Scientist: A helical surface that mixes oily and charged side chains poses a problem: a binder must cover the oily ones without burying a charge unpaired. How does a nanobody manage that on the regulatory protein MarR?

The target is: MERPKHLGARVRVLAQNIKQAFDRKLTALGLTTQQSFVLRYLYEHSEEKVYPKDIEKRFDLTHPTVSGLIQRLEAKDFVVCEPDDDDHRCKRIRMTQKAETCQQEIFRHILSTERILTAGMSPEEVETFLRLLSLANDNLCAELQKEELEQ

The starting nanobody is: QVQLVESGGGSVQAGGSLRLSCAASGNTKSIFLYGWFRQAPGKEREGVAALFPKTRNPYYADSVKGRFTVSLDNAKNTVYLQMNSLKPEDTALYYCAALGEVKGSGSNGYYLILYWGQGTQVTVSA

Computed backbone of the complex, before any changes:
């Protein structure tokens, strides 16, 4: 008599624990998850002028929510709000060196987490684990796409 | 998908120099941070240097500051680690790494994806 394997629940628990560890690291760096996404957006658009309205659109947030978010980031020295060269009524937003240093710490955390997750696994076992995770995810995504197309 | 290929490792006497290269290919626009790491025999892998490709801001471990320089050639998508004044304690397997961002399915969420090169050996003899 074979016991049922409950892969879905086990994957969900692991994902929740990984998320919890990451959120604790962000908190230790003085960041919420939403703040970290905004900083990543500012980095990706560092060659462009970024205004609060761009953040409203990107994250589907209200003007008061974005205004408060930017104010908190500025107070913590993660962003600088400057008058626009072309329009003094608009404040452009850019990321500070302090925020870049936090991204480096996040990188180190991701490395540490990967080392912890794979402790006691051989290189071959890690490769097999990654392949099987990808296969399981692809199987489910394919089924979800079928359901959308048949509706 | 990003591939990283290191080269430039080898043997050198103390006080010498080596230049490591890391050629990145694939979806390199998703990369927001490159890193150099090393692992000496019997030790854990440690960070050596990092570089933000868009701002070109470099970061170094205290043990290599003033001796090592990280840089990026955008035209070649290649990250370099110039290692000067090498010491026997710099002997290690050196890895290039990249941290990228990919969108999560069906949400505004993003995943952070870590890519590794195969490593290149640096041996510094007394």
């Amino acid at each position: 008599m074979e016991r049922p394997k409950h892969l879905g629940a086990r994957v969900r628990v692991l994902a929740q624990n990984i998320k919890q560890a990451f959120d604790r690291k962000l908190t230790a760096l003085g960041l919420t998850t939403q703040q970290s996404f905004v900083l990543r957006y500012l980095y990706e658009h560092s060659e462009e002028k970024v205004y609060p309205k761009d953040i409203e659109k990107r994250f589907d947030l209200t003007h008061p929510t974005v205004s408060g978010l930017i104010q908190r980031l500025e107070a913590k020295d993660f962003v600088v709000c400057e008058p626009d060269d072309d329009d003094h009524r608009c404040k452009r937003i850019r990321m500070t060196q302090k925020a870049e240093t936090c991204q480096q710490e996040i990188f180190r955390h991701i490395l540490s987490t990967e080392r912890i997750l794979t402790a006691g696994m051989s290189p071959e076992e890690v490769e097999t684990f990654l392949r099987l995770l990808s296969l399981a995810n692809d199987n489910l995504c394919a089924e979800l796409q079928k359901e959308e197309l048949e509706q | 998908q990003v591939q990283l290929v290191e080269s430039g490792g080898g043997s050198v006497q103390a006080g010498g120099s080596l230049r490591l290269s890391c050629a990145a290919s694939g979806n390199t626009k998703s990369i927001f941070l490159y890193g150099w790491f090393r692992q000496a025999p019997g030790k854990e892998r440690e960070g050596v240097a990092a570089l933000f490709p868009k701002t070109r801001n470099p970061y170094y471990a205290d043990s290599v500051k003033g001796r090592f320089t990280v840089s990026l050639d955008n035209a070649k998508n290649t990250v370099y680690l110039q290692m000067n004044s090498l010491k026997p304690e710099d002997t290690a397997l050196y890895y290039c790494a990249a941290l990228g961002e990919v969108k999560g399915s069906g949400s505004n969420g993003y995943y952070l994806i870590l890519y590794w090169g195969q490593g290149t050996q640096v041996t510094v003899s007394a």

Colleague: At first it has no reliable placement. All structures and binding changes here are computed, and none is confirmed by measurement. Numbering runs sequentially along each chain, without an antibody scheme.

Scientist: Are G106R and L114I, in the nanobody's CDR3, expected to enhance or reduce affinity?

Colleague: Expected to enhance it greatly. A defined complex appears, with R106 forming a salt bridge to target E148 and I114 resting against target L111 and E114. Either change could be responsible, and both enter the parent sequence.

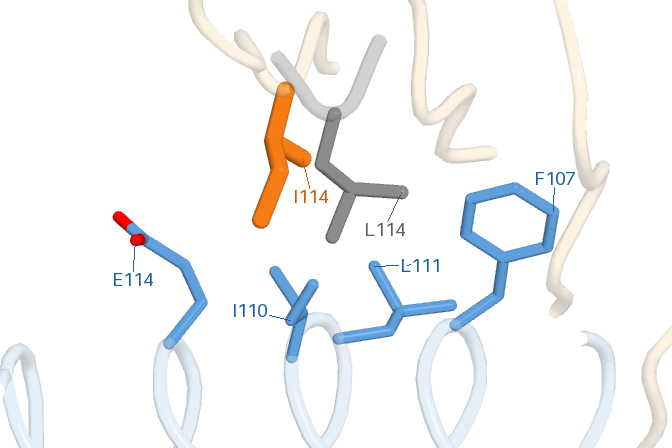
L114I beside target L111 and E114, with the old side chain gray, the new one orange and target residues blue. Each close-up shows one of several predicted models, with close polar atoms joined by dashes; the text goes by what most predictions agree on, which may be fewer bonds.

Scientist: Comment on whether F32V and L33I in CDR1, with K54H in CDR2, favour binding.

Colleague: They are predicted to disfavour it strongly. In the parent, F32 lies against target R40, Y43, E44 and F107, L33 against F107, R108 and L111, and K54 against Y43. The variant has no dependable placement; perhaps valine reaches too little of that surface.

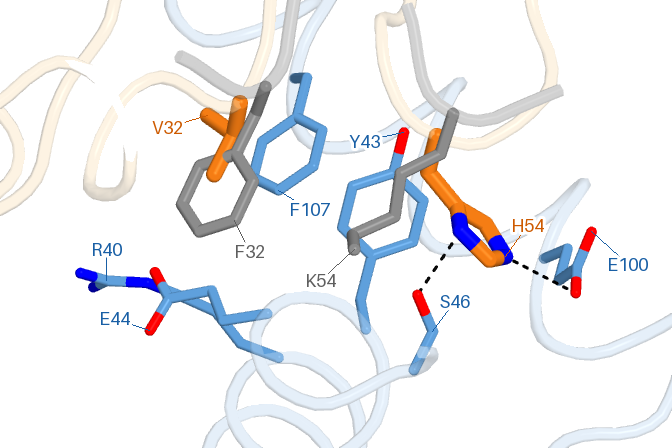
K54H and F32V near target R40, Y43, E44 and F107.

Scientist: Is the interaction likely to be reinforced by L33V, F52L and K103R, one in each CDR?

Colleague: No, likely badly undermined, with no credible complex left. Binder F52 had covered target Q104, F107 and R108, while K103 had no stable partner. Trimming two hydrophobic side chains may cost too much here, but no change is isolated.

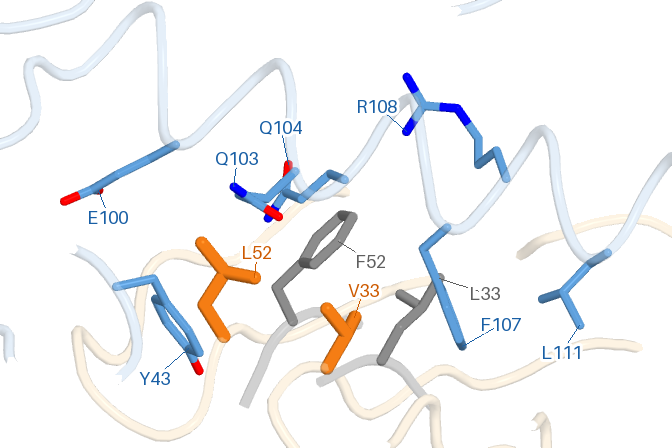
F52L and L33V near target Q104, F107, R108 and L111.

Scientist: What is expected of F32Y, R106H and Y110M?

Colleague: Much lower predicted affinity, and again an uncertain placement. The variant adds a hydroxyl at binder position 32, gives up the arginine paired with target E148, and removes the ring lying against target R58. Any of these might matter.

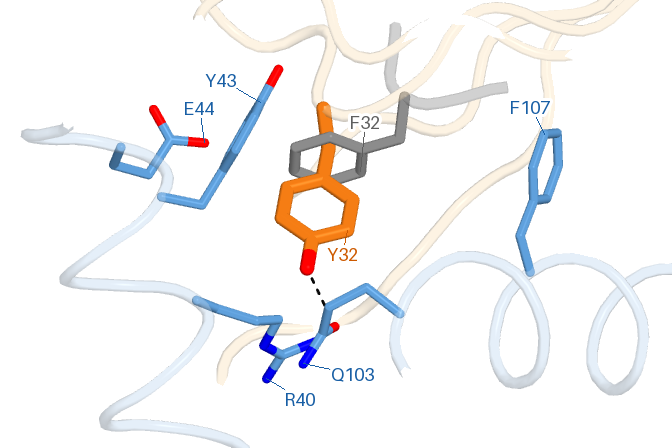
F32Y near target R40, Y43, E44 and F107.

Scientist: Do F32L, L33V and F52L favour binding?

Colleague: They favour it in the prediction, and join the parent sequence. L32 gains a backbone hydrogen bond to target Y43, L52 now reaches that ring too, and V33 keeps only target F107. Smaller side chains may let the loops settle around Y43. L33V and F52L fared badly alongside K103R, so context evidently matters.

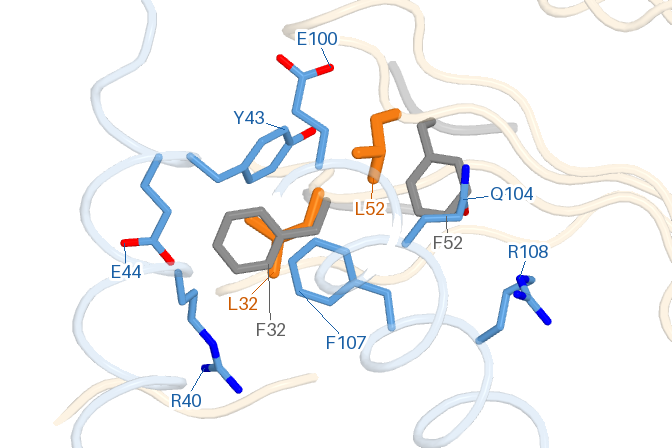
F52L and F32L around target Y43, Q104 and F107.

Scientist: Is reverting with L52F alone likely to reinforce the interaction?

Colleague: No, likely to undermine it. The ring keeps target Q104 and F107, but binder residues 52 and 32 both lose Y43, despite new hydrogen bonds elsewhere. Leucine seems the better fit.

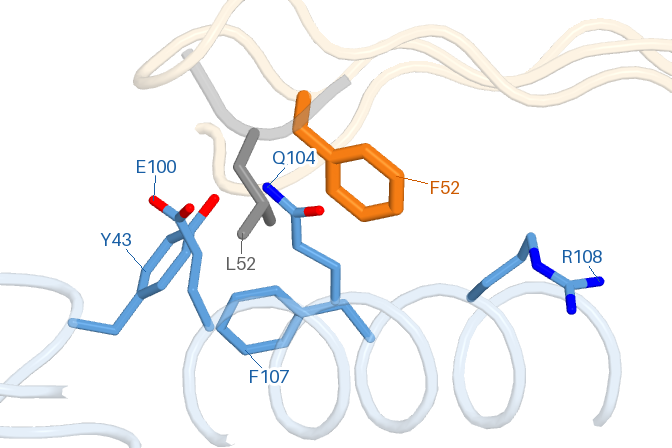
L52F near target Y43, Q104 and F107.

Scientist: Is L52H expected to be enhancing or reducing?

Colleague: Expected to be strongly reducing. Histidine touches target Y43 and Q103 but leaves Q104 and F107. A polar ring is probably a poor substitute for a flexible hydrocarbon here.

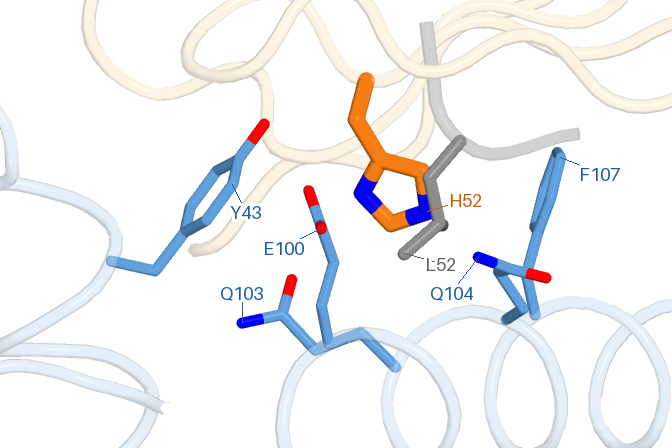
L52H near target Y43, Q103, Q104 and F107.

Scientist: Comment on L32V, N57G and L112I.

Colleague: They heavily disfavour predicted binding, leaving no trustworthy placement. L32 and N57 had backbone hydrogen bonds to target Y43 and Q104 respectively, and L112 met target I110. Valine and isoleucine branch close to the backbone, which may spoil the fit, while glycine may loosen CDR2.

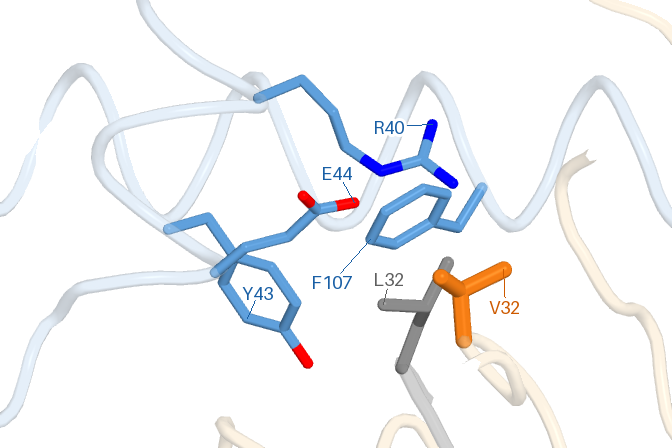
L32V near target Y43, E44 and F107.

Scientist: Are P53T, G109E and I114S likely to reinforce the interaction?

Colleague: Yes, likely reinforced, and all are carried forward. Where proline only grazed target Y43, T53 makes a backbone hydrogen bond. Binder position 109, previously unengaged, makes one to target R40. S114 keeps target E114 and releases L111, which binder A97 now meets. The new bonds may help, though the credit cannot be divided.

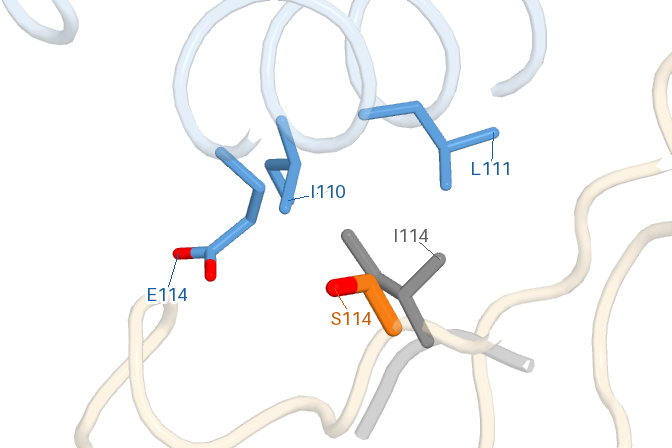
I114S near target L111 and E114.

Scientist: Would L99Y, R106P and S107K, all in CDR3, enhance or reduce affinity?

Colleague: They are expected to reduce it sharply. L99 spans target F107, I110 and L111, whereas tyrosine keeps only L111, suggesting it fits that oily patch poorly. Proline also constrains the loop, and the new lysine only brushes the target around R58.

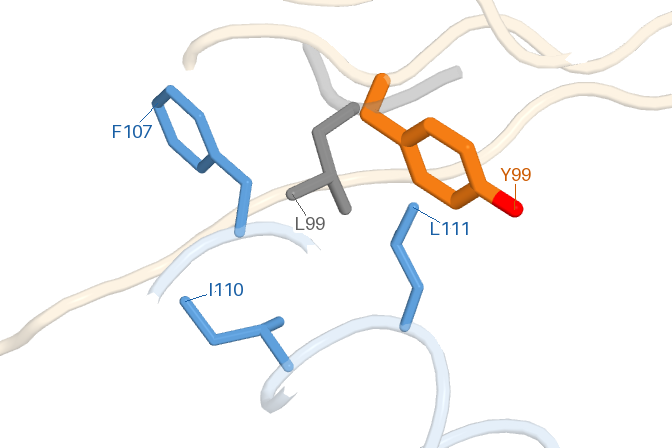
L99Y near target F107, I110 and L111.

Scientist: Do K54Y and E109D favour binding?

Colleague: They strongly disfavour it, as modelled. Y54 preserves lysine's contacts with target Y43 and E44, though without a positive charge beside that glutamate. The shorter D109 loses the backbone bond to target R40, and binder L112 leaves target F107. These differences only partly explain so large a drop.

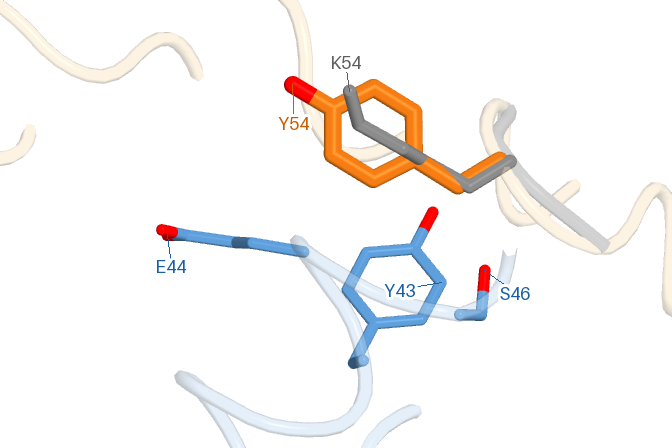
K54Y near target Y43, E44 and S46.

Scientist: Are R106I and E109Q likely to reinforce it?

Colleague: No, likely left about as is, so the parent stays. R106 by now sits near the like-charged target R58, while isoleucine just skims target C141. Q109 loses the R40 bond, so either that bond is dispensable or relief of repulsion offsets it.

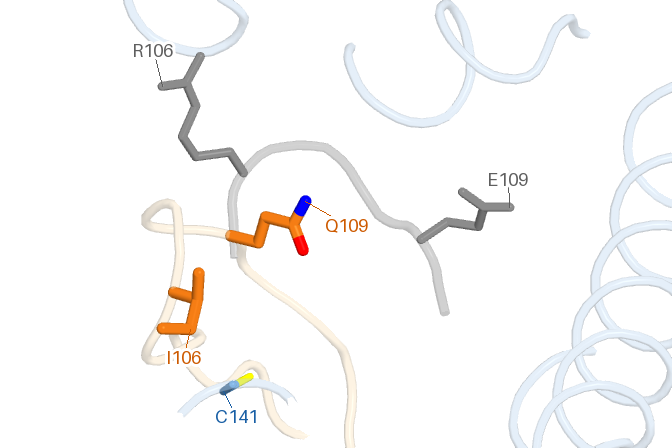
R106I and E109Q with target C141, the old binder laid onto the new pose.

Scientist: What about affinity with L52F, P58T and R106F?

Colleague: Expected to be reduced. F52 keeps leucine's partners and adds target Q103, but binder N57, Y59 and A97 lose their holds on target Q104, R108 and L111 respectively. Neither T58 nor F106 finds a lasting partner. The ring may displace its neighbours.

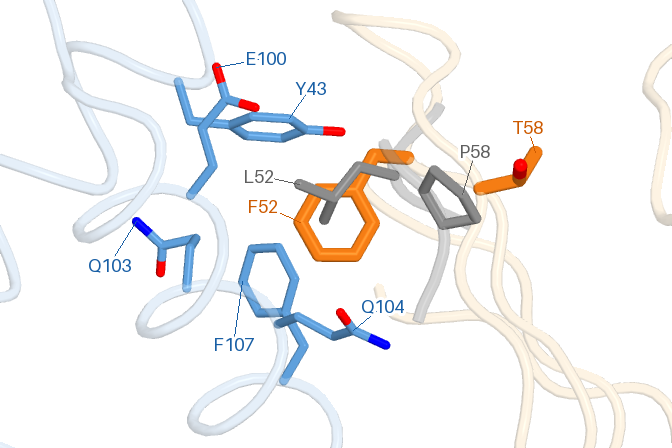
L52F and P58T near target Y43, Q103, Q104 and F107.

Scientist: Comment on A50P and L51D in CDR2, with S105T in CDR3.

Colleague: They are predicted to disfavour binding greatly. Binder positions 50 and 51 go from grazing target Q104 to contacting R108, with D51 forming a salt bridge, while position 105 stays unengaged. But the nanobody shifts, and L32 and L52 lose target Y43. The new ion pair apparently cannot compensate.

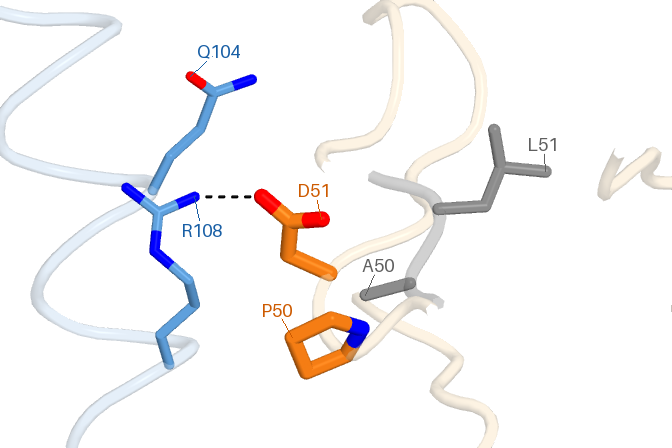
L51D and A50P near target Q104 and R108, the old binder laid onto the new pose.

Scientist: Is the interaction likely to be reinforced by K54N, E109W and Y110M?

Colleague: No, likely undermined. N54 adds a hydrogen bond to target Y43's backbone but leaves E44, and W109 loses the R40 bond. Y110, lying against target K19 and F22 in this parent, becomes a methionine that hardly reaches R40. The lost contacts may outweigh the added bond.

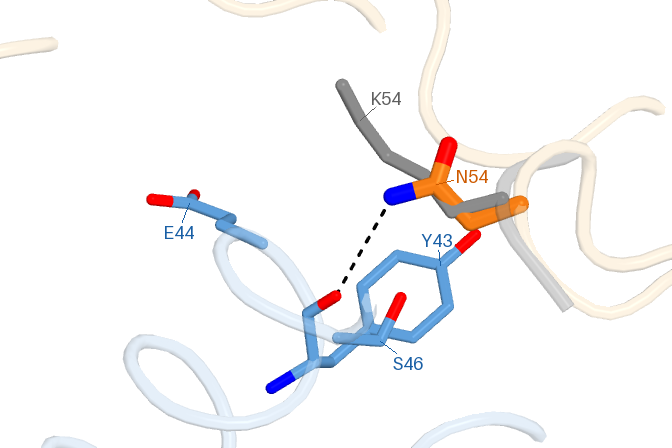
K54N near target Y43, E44 and S46.

Scientist: Is R56G, in CDR2, expected to be enhancing or reducing?

Colleague: Expected to be enhancing, and it enters the parent sequence. Neither residue holds the target steadily, but the neighbours rearrange. Binder K54 gains a backbone bond to target S46, and L52 trades target F107 for E100. Glycine may let the loop bend more comfortably.

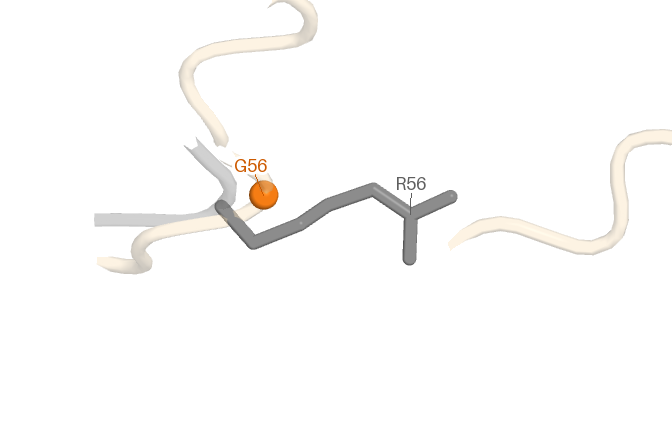
R56G, with no target residue close enough to draw.

Scientist: Do P58T, E101S and G104D favour binding?

Colleague: Predicted binding hardly moves, so they are not kept. S101 removes a negative charge near target E44, and binder E109 gains a salt bridge to target R58, while binder positions 58 and 104 stay unengaged. The contacts don't explain why no benefit follows.

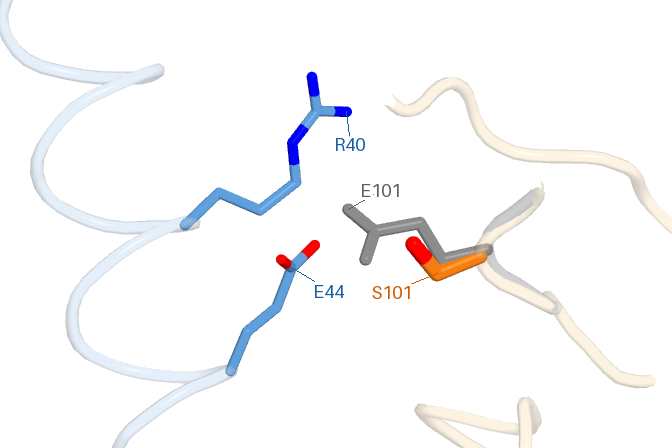
E101S near target R40 and E44.

Scientist: Are K29S in CDR1 and G104D likely to reinforce the interaction?

Colleague: No, likely left much as is, and the parent stands. Neither position has a steady target partner before or after, which may explain the tolerance.

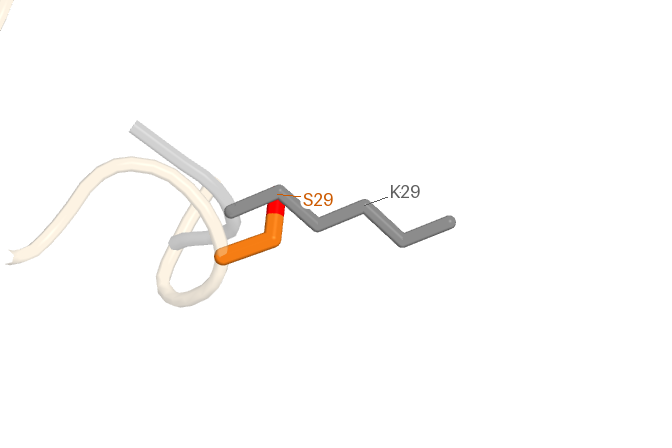
K29S, with no target residue close enough to draw.

Scientist: Which design is best overall?

Colleague: The R56G variant, with a confidently modelled interface and far better predicted binding than the start. It carries F32L, L33V, F52L, P53T, R56G, G106R, G109E and L114S.

Its sequence is: QVQLVESGGGSVQAGGSLRLSCAASGNTKSILVYGWFRQAPGKEREGVAALLTKTGNPYYADSVKGRFTVSLDNAKNTVYLQMNSLKPEDTALYYCAALGEVKGSRSNEYYLISYWGQGTQVTVSA

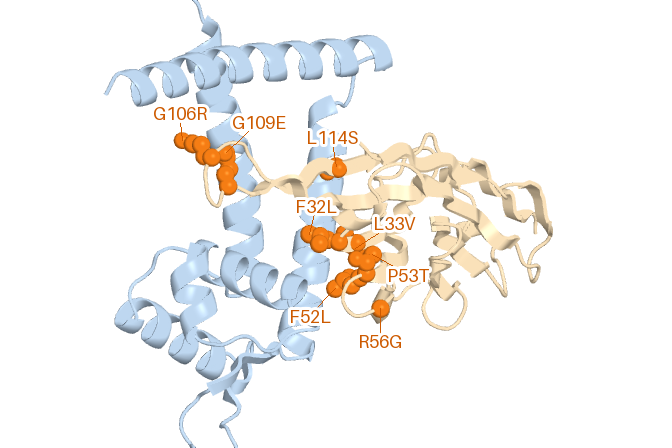
The final complex, with the target pale blue, the binder pale orange and side chains differing from the start as orange spheres.

Scientist: What does this target want from a binder?

Colleague: The predictions favour enclosing target Y43 with leucines at binder positions 32 and 52, plus backbone hydrogen bonds from residues 32, 53 and 54. Target F107, I110 and L111 take hydrophobic cover, mainly from binder V33, L99, L112 and framework F37 and W116. Polar binder T55, N57 and Y59 hydrogen-bond to target E100, and glycine is favoured over arginine at binder position 56.

They argue against phenylalanine or histidine at binder position 52 once leucine occupies 32, and against gaining a salt bridge at the expense of Y43. Valine at 32, tyrosine at 99 and replacements for K54 also look risky, although each appears only alongside other changes.